Reading a nanobody interface on a DUF1450 domain-containing protein

The target is a DUF1450 domain-containing protein from Geobacteraceae, and the sequence shown may be only one domain of it. DUF stands for domain of unknown function.

Target sequence: MKIRFCQHNQGSGLFTQKLLAQYPDLDIKLKKCAKKCKICKQQPFAVVDKQLVMAADGDALYGQLLVLIDQKNS

The binder is a nanobody of 124 residues, and both chains are numbered sequentially as shown.

Starting binder sequence: QVQLVESGGGLVQAGDSLRLACAASGITLSRVINGWFRQAPGKEREYIARISSNGDDTYYADSVKGRYTISRDNAKNTAYLQMNSLKPEDTANYYCAAFDQIPSEGYDVWLSYWGQGTQVTVSS

In silico complex, binder last:
């Protein structure tokens, strides 16, 4: 599973640290804008296996990522 | 437009059971992933349970596995979390969430919807 964060989203570094601590095999990278600079500046988002994940706040984004990771591992 | 409303929280004693409900409107729960999260004071939000859109796959965090059961009543468009053998450590605000995947211009997009939470307090 490939996860790409926009480095301008607040909390993306913390999310990377927490996810890799729990799931060491994740392929996580921080990108400047992930070619979505408009979205990157407006709200939390990530790209997961070329799927856009959008959320209203950081807790919502992180919770959604945990569900997507869990669903793939099922 | 989409609304998730949790209910069933309250004050109980250790060892008691509670059933939380999450009534949905503007979205059909059998077409989305439904999850439960909780947040204790001063702690981060914890992912505790999930049920797949077709109901066949469930997840439980180790902290609640064996004590909690997630379920859904499609006719009422309502999800449930049965909580048994409650402990003081289960004291938290409990949130219902729905995760929907929609197509958008050649990409799939994941969106999330969250309820306001219902407080569960477990006294010793």
């Amino acid at each position: 599973m490939k996860i790409r964060f926009c480095q301008h989203n607040q909390g993306s570094g913390l999310f990377t640290q927490k996810l890799l601590a729990q799931y060491p095999d994740l392929d996580i990278k921080l990108k400047k804008c992930a070619k979505k600079c408009k979205i990157c500046k407006q709200q939390p988002f990530a790209v997961v296996d070329k799927q856009l994940v959008m959320a209203a706040d950081g807790d919502a984004l992180y919770g959604q990522l945990l569900v997507l990771i869990d669903q793939k591992n099922s | 437009q989409v609304q998730l409303v949790e209910s069933g929280g309250g004050l109980v004693q250790a060892g008691d059971s509670l059933r939380l409900a999450c009534a949905a409107s503007g979205i059909t729960l059998s077409r989305v992933i439904n999850g439960w999260f909780r947040q204790a004071p001063g702690k981060e939000r914890e992912y505790i349970a999930r049920i797949s859109s077709n109901g066949d796959d469930t997840y439980y965090a180790d902290s609640v596995k064996g004590r909690y059961t997630i379920s859904r009543d499609n006719a009422k468009n309502t999800a449930y979390l049965q909580m048994n053998s409650l402990k003081p450590e289960d004291t938290a605000n409990y949130y219902c969430a729905a995760f929907d995947q929609i197509p958008s211009e050649g990409y799939d997009v994941w969106l999330s919807y969250w309820g306001q939470g219902t407080q569960v307090t477990v006294s010793s």

The site combines a helical face of the target, including K18, D59, A60, G63, Q64, V67 and D70, with a strand running from Q51 to M54. In the starting design the binder's CDR3 loop lies along that strand, while CDR2 sits near D70. Structures and binding changes alike are computed, not measured, so real binding remains unknown. Each trial alters the baseline, meaning the best design so far, and a replacement is kept only if the modelled interface improves.

1. What follows from two replacements in the baseline, R to Q at position 50 in CDR2 and F to A at position 99 in CDR3?
Result: The modelled interface deteriorates greatly, and the baseline stays. In the baseline, binder R50 forms a salt bridge with target D70, hydrogen-bonds to S74 and lies against V67, while F99 covers Q64 and V67. The model finds no dependable placement for either new side chain. Q carries no charge to pair with D70, and A offers far less surface than F, so either loss may contribute; the pair cannot be separated.

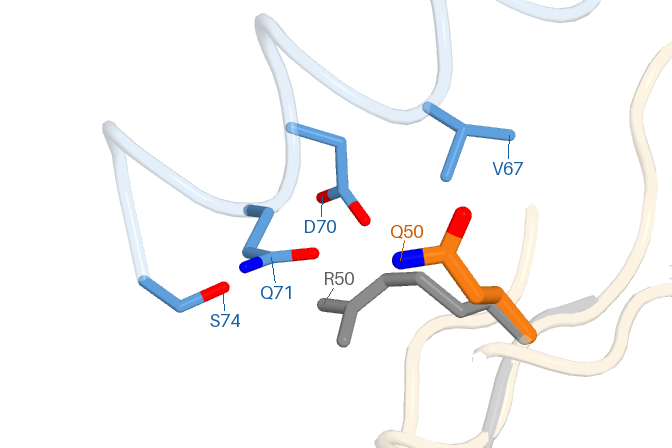
Close-up of R to Q at position 50, laid onto the earlier design's pose, with the old side chain gray, the new one orange and target residues V67, D70, Q71 and S74 blue. Dashes in these pictures mark polar contacts in a single prediction; the description keeps to bonds found in a majority of the models.

2. How does the baseline respond to R to N at position 50 in CDR2 together with D to P at position 108 in CDR3?
Result: The modelled interface holds about level, so the baseline is unchanged. N50 gives up the salt bridge to target D70 and the hydrogen bond to S74, but still touches V67 and gains a hydrogen bond to Q71. P108 keeps the backbone pairing with L52 that D108 had, and adds contact with Q51. Nearby, binder Y59 picks up contacts with Q71 and S74. The new contacts perhaps offset the lost charge pairing.

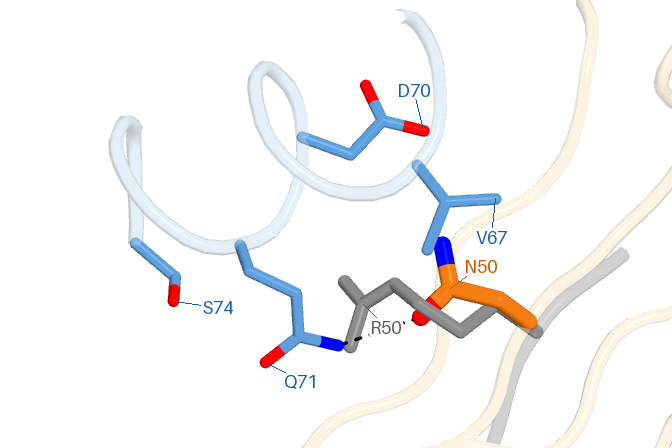
Close-up of R to N at position 50, with target residues V67, D70, Q71 and S74.

3. What does Y to D at position 59 in CDR2 do on its own?
Result: A large deterioration of the modelled interface; the baseline stands. Y59 rests against target D70, and the model cannot place D59 reliably. The likely reason is charge: the replacement sets a second acidic group near an acidic target residue.

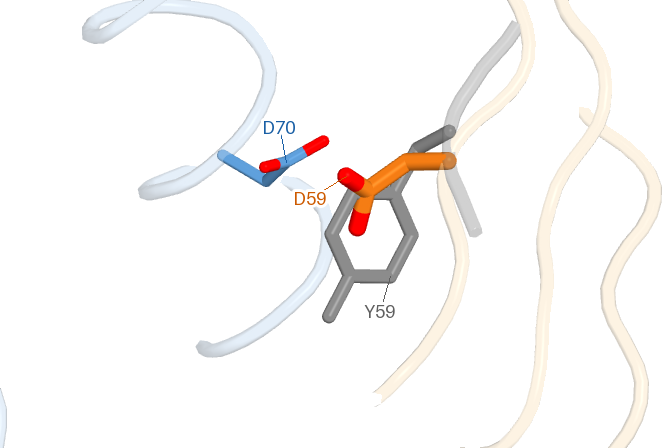
Close-up of Y to D at position 59, with target residue D70.

4. And if the same position, 59, goes from Y to L instead?
Result: The modelled interface deteriorates plainly, though less than with D, and the baseline is kept. L59 still lies against target D70, as Y59 does, so the contact list alone does not account for the drop. One inference is that an aromatic, partly polar side chain suits this charged neighbor better than a purely greasy one.

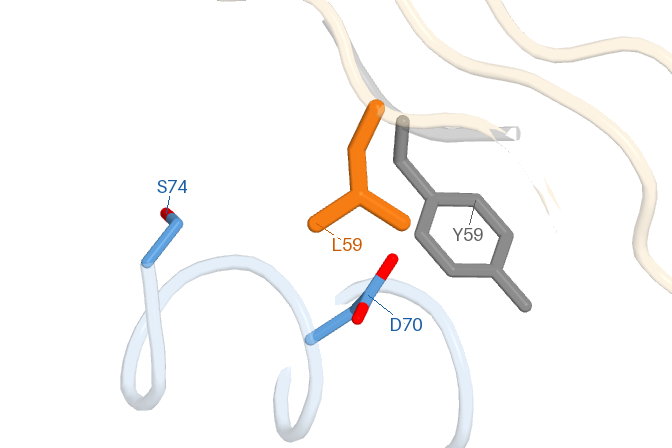
Close-up of Y to L at position 59, with target residues D70 and S74.

5. Two CDR3 positions change together: W to V at position 110 and S to D at position 112. What happens?
Result: The modelled interface deteriorates greatly, leaving the baseline as it was. W110 is a hub: it covers target Q51, V53 and L68, hydrogen-bonds to Q51, and pairs through its backbone with L52 and M54. S112 makes only fleeting contact with M54, A60 and Q64. Neither new residue gets a trustworthy position. V is much smaller than W and has no ring, which may leave the hub underfilled, but the added charge of D112 could also matter.

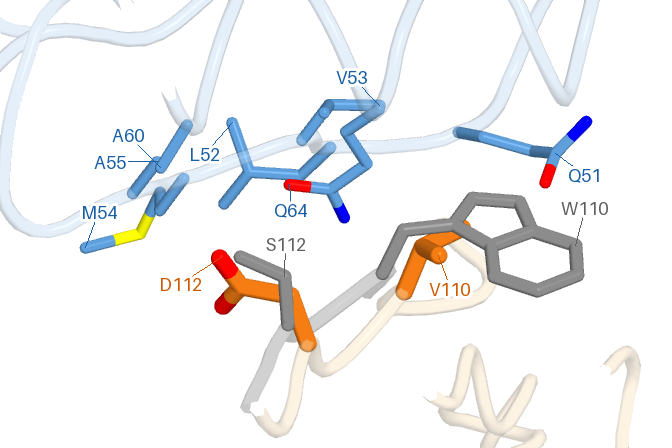
Close-up of W to V at position 110 and S to D at position 112, with target residues Q51, L52, V53, M54, A55, A60 and Q64.

6. Can CDR2 take R to F at position 50 alongside Y to V at position 59?
Result: Not by this prediction: the modelled interface deteriorates greatly and the baseline remains. R50 had its salt bridge to target D70, its hydrogen bond to S74 and its contact with V67; Y59 had its contact with D70. The modelled positions of F50 and V59 are too uncertain to read. Two nonpolar side chains near an acidic residue are a plausible cause, with no way to apportion it.

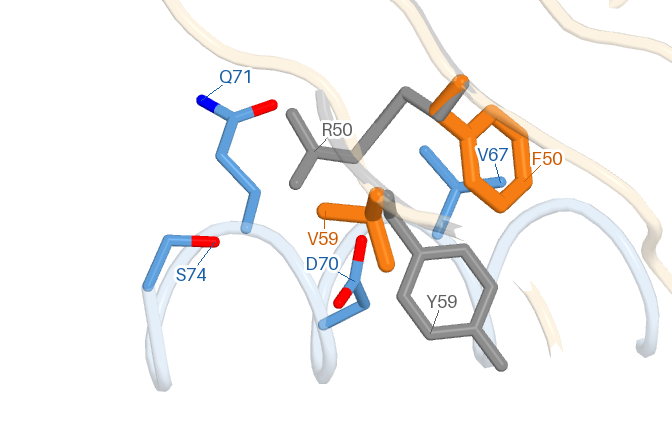
Close-up of R to F at position 50 and Y to V at position 59, laid onto the earlier design's pose, with target residues V67, D70, Q71 and S74.

7. What comes of two conservative CDR3 replacements, F to Y at position 99 and V to I at position 109?
Result: Another large deterioration in the modelled interface, and no change of baseline. F99 covers target Q64 and V67, and V109 touches M54; neither Y99 nor I109 settles in a reliable pose. Y adds a polar group to the ring and I adds bulk, so one or both may fit poorly, but the trial cannot say which.

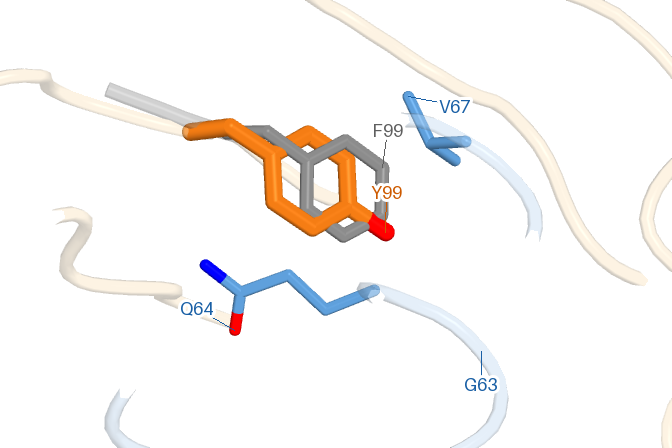
Close-up of F to Y at position 99, with target residues G63, Q64 and V67.

8. How does the baseline fare with Y to K at position 59 in CDR2 and W to Y at position 110 in CDR3?
Result: The modelled interface deteriorates plainly, and the baseline holds. Y59 loses its established contact with target D70, and W110 its many contacts along the strand; the model is unsure where K59 and Y110 go. K is opposite in charge to D70, yet any attraction does not rescue this pair.

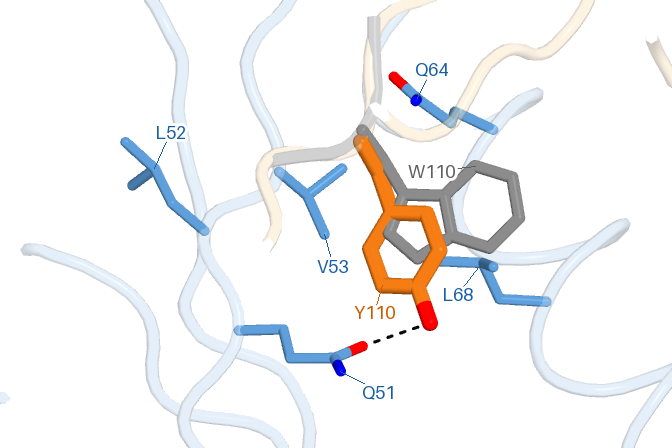
Close-up of W to Y at position 110, with target residues Q51, L52, V53, Q64 and L68.

9. What if W to F at position 110 in CDR3 is the only replacement?
Result: The modelled interface improves greatly, and F110 is carried forward into a new baseline. F110 keeps the backbone pairing with target L52 and M54 and the contacts with V53 and L68. It gives up W110's contacts with Q51, including the hydrogen bond, but touches Q64 and gains a backbone hydrogen bond to it. Binder Y107 now reaches L52, while F37 loses V67. A smaller, wholly nonpolar ring may simply fit this patch better.

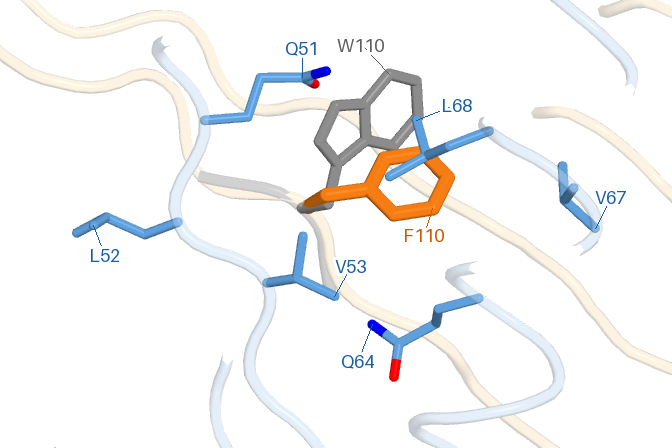
Close-up of W to F at position 110, with target residues Q51, L52, V53, Q64, V67 and L68.

10. With F110 in place, what do Q to T at position 101 and P to I at position 103, both in CDR3, add?
Result: The modelled interface improves plainly, and T101 and I103 join F110 in the baseline. T101 keeps the hydrogen bond to target Q51 that Q101 made. Position 103 has no steady target contact before or after. The visible gains are elsewhere: binder E105 forms a salt bridge with K36, and F110 now touches Q51, though Y107 loses K50. The new charge pairing may help, but neither replacement can be credited alone.

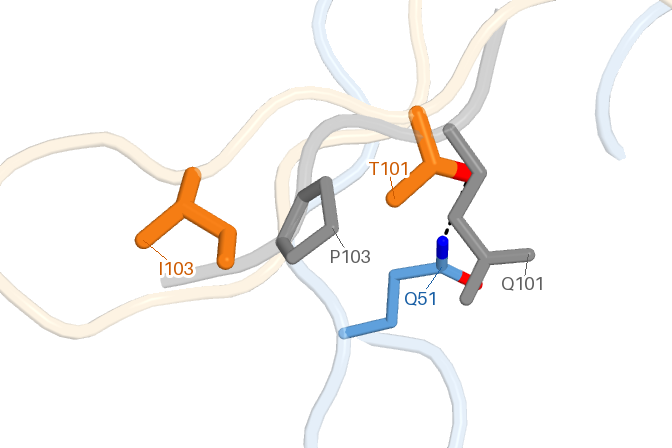
Close-up of Q to T at position 101 and P to I at position 103, with target residue Q51.

11. What happens when CDR3 takes F to W at position 110 and S to Q at position 112?
Result: The modelled interface deteriorates greatly; the baseline stays. W110 regains a hydrogen bond to target Q51 but loses the backbone links to M54 and Q64. S112, which hydrogen-bonds to Q64 in this baseline, becomes Q112, which keeps that bond and adds one to the backbone of M54. Meanwhile T101 loses its bond to Q51 and E105 its salt bridge with K36. Two bulkier side chains may be disturbing their neighbors.

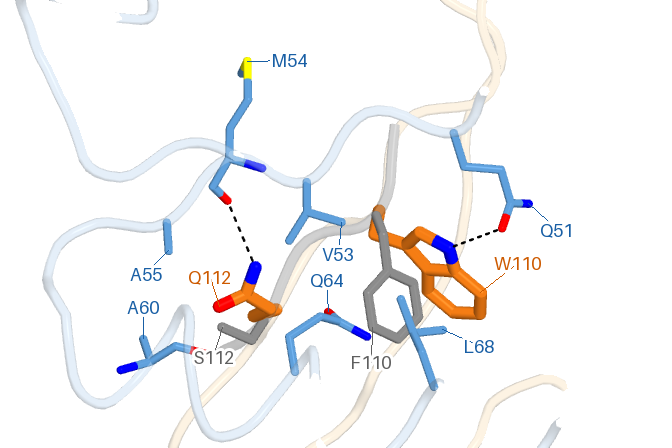
Close-up of F to W at position 110 and S to Q at position 112, with target residues Q51, V53, M54, A55, A60, Q64 and L68.

12. What does Y to L at position 107 in CDR3 do alone?
Result: The modelled interface deteriorates plainly, so Y107 is retained. Y107 lies against target K36 and L52; L107 keeps only L52, and the neighboring salt bridge from E105 to K36 disappears. The aromatic ring probably serves K36 better than a smaller aliphatic chain.

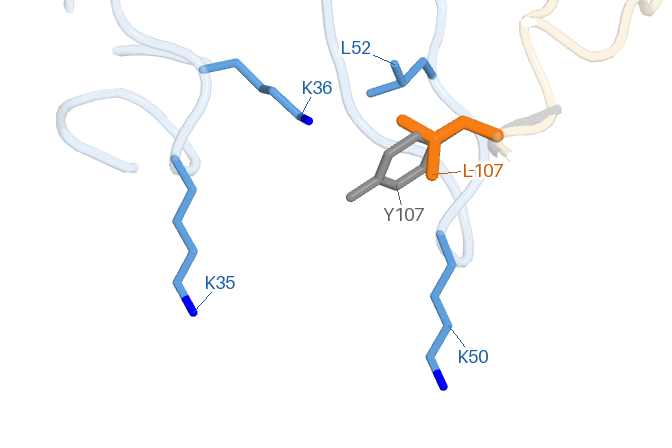
Close-up of Y to L at position 107, with target residues K35, K36, K50 and L52.

13. And Y to R at position 107 with S to N at position 112, again both in CDR3?
Result: The modelled interface deteriorates greatly, and the baseline is untouched. Y107's contacts with target K36 and L52 and S112's hydrogen bond to Q64 give way to side chains with no dependable placement. R107 would bring positive charge toward a lysine, a likely source of repulsion, though N112 may share the blame.

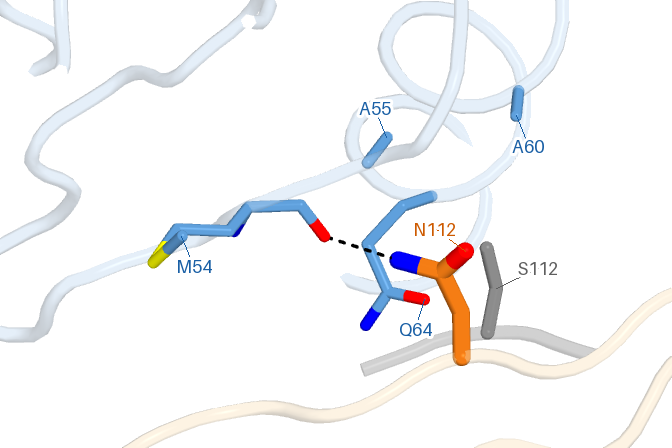
Close-up of S to N at position 112, with target residues M54, A55, A60 and Q64.

14. How does CDR3 respond to D to P at position 108 and L to F at position 111?
Result: The modelled interface deteriorates plainly; the baseline is kept. P108 loses the backbone pairing with target L52 and has only marginal contact there. F111 gains contact with M54 and A55, where L111 had little. Binder T101 and E105 lose their links to Q51 and K36. The extra nonpolar contact apparently does not repay the polar ones lost.

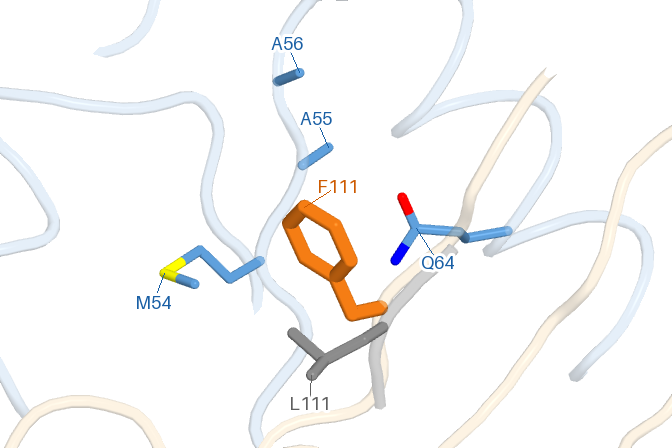
Close-up of L to F at position 111, with target residues M54, A55, A56 and Q64.

15. What is the effect of F to N at position 99 and S to Y at position 112 in CDR3?
Result: A large deterioration of the modelled interface, with the baseline unchanged. F99 had covered target Q64 and V67, and S112 had bonded to Q64; neither N99 nor Y112 is placed with any certainty. Swapping a nonpolar ring for a small polar group probably costs contact with V67, while the much larger Y112 may also crowd the site.

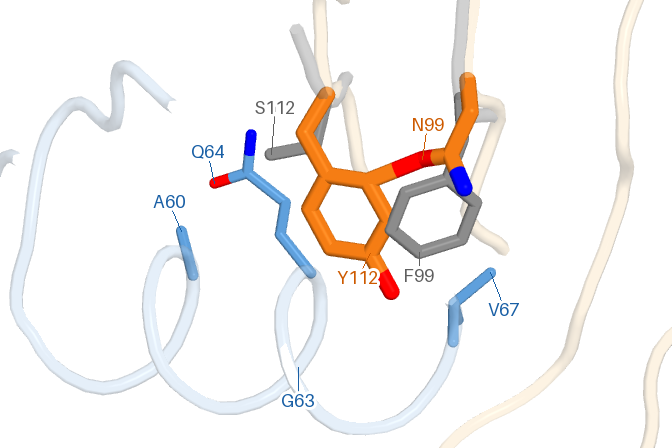
Close-up of S to Y at position 112 and F to N at position 99, laid onto the earlier design's pose, with target residues A60, G63, Q64 and V67.

16. Finally, what do L to F at position 29 in CDR1 and F to W at position 110 in CDR3 do together?
Result: The modelled interface deteriorates greatly, and the baseline stays. W110 keeps every contact F110 makes with the target, and position 29 has no steady contact either way. Binder R50 gains Q71, while E105 loses its salt bridge with K36. These contacts do not explain so large a drop.

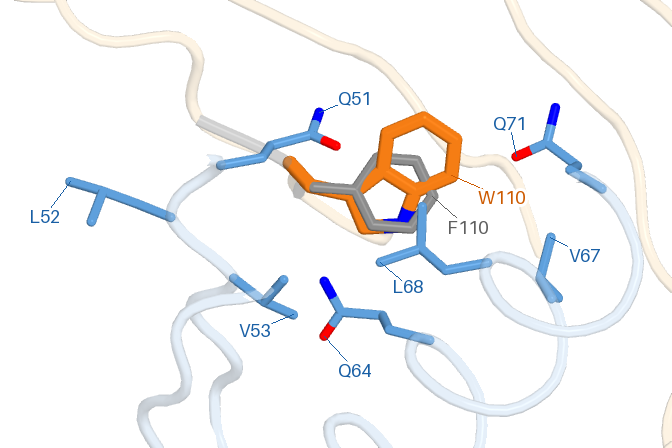
Close-up of F to W at position 110, with target residues Q51, L52, V53, Q64, V67, L68 and Q71.

The best design is therefore the baseline reached in trial 10, carrying F110, T101 and I103. Its modelled interface is far better than the starting one.

Final binder sequence: QVQLVESGGGLVQAGDSLRLACAASGITLSRVINGWFRQAPGKEREYIARISSNGDDTYYADSVKGRYTISRDNAKNTAYLQMNSLKPEDTANYYCAAFDTIISEGYDVFLSYWGQGTQVTVSS

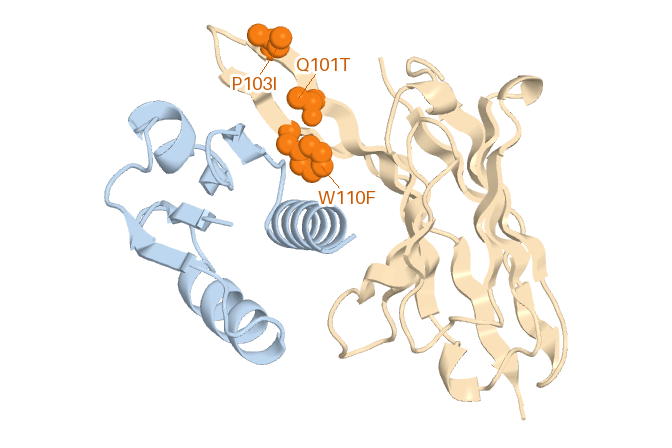
The whole final complex, with the target pale blue, the binder pale orange and the side chains that differ from the start shown as orange spheres.

What this target wants from a binder

The predictions favor a CDR3 that pairs with the target strand through its backbone and fills the surface beside it with well-sized nonpolar groups. Position 110 is the clearest case: F alone gives a large predicted gain over W, and both returns to W, each made with another replacement, lose heavily. V and Y also fare badly there, again in pairs.

At position 99 the predictions favor keeping F against target Q64 and V67; A, Y and N all accompany large losses, though never alone. Position 107 favors Y beside K36 and L52: L is worse by itself, and R is far worse in company. Position 112 seems to favor a small S near Q64, since D, Q, N and Y all appear in much weaker designs, but no trial isolates it.

In CDR2, position 59 favors Y next to target D70. D and L each lose alone, so acidic or purely aliphatic groups are best avoided. At position 50, R offers a salt bridge to D70, but its need is less certain: N holds level alongside a second change, while Q and F occur in much weaker pairs.

T at position 101 keeps the bond to Q51, and the E105 salt bridge with K36 is worth preserving, as it is missing from several weaker variants. E44 with K18 and R45 with D59 also form salt bridges in the final model, but no trial tests them. The broad lesson is to match charge to charge, keep the nonpolar rings that fit, and not assume that a larger side chain or a longer list of contacts predicts a better interface.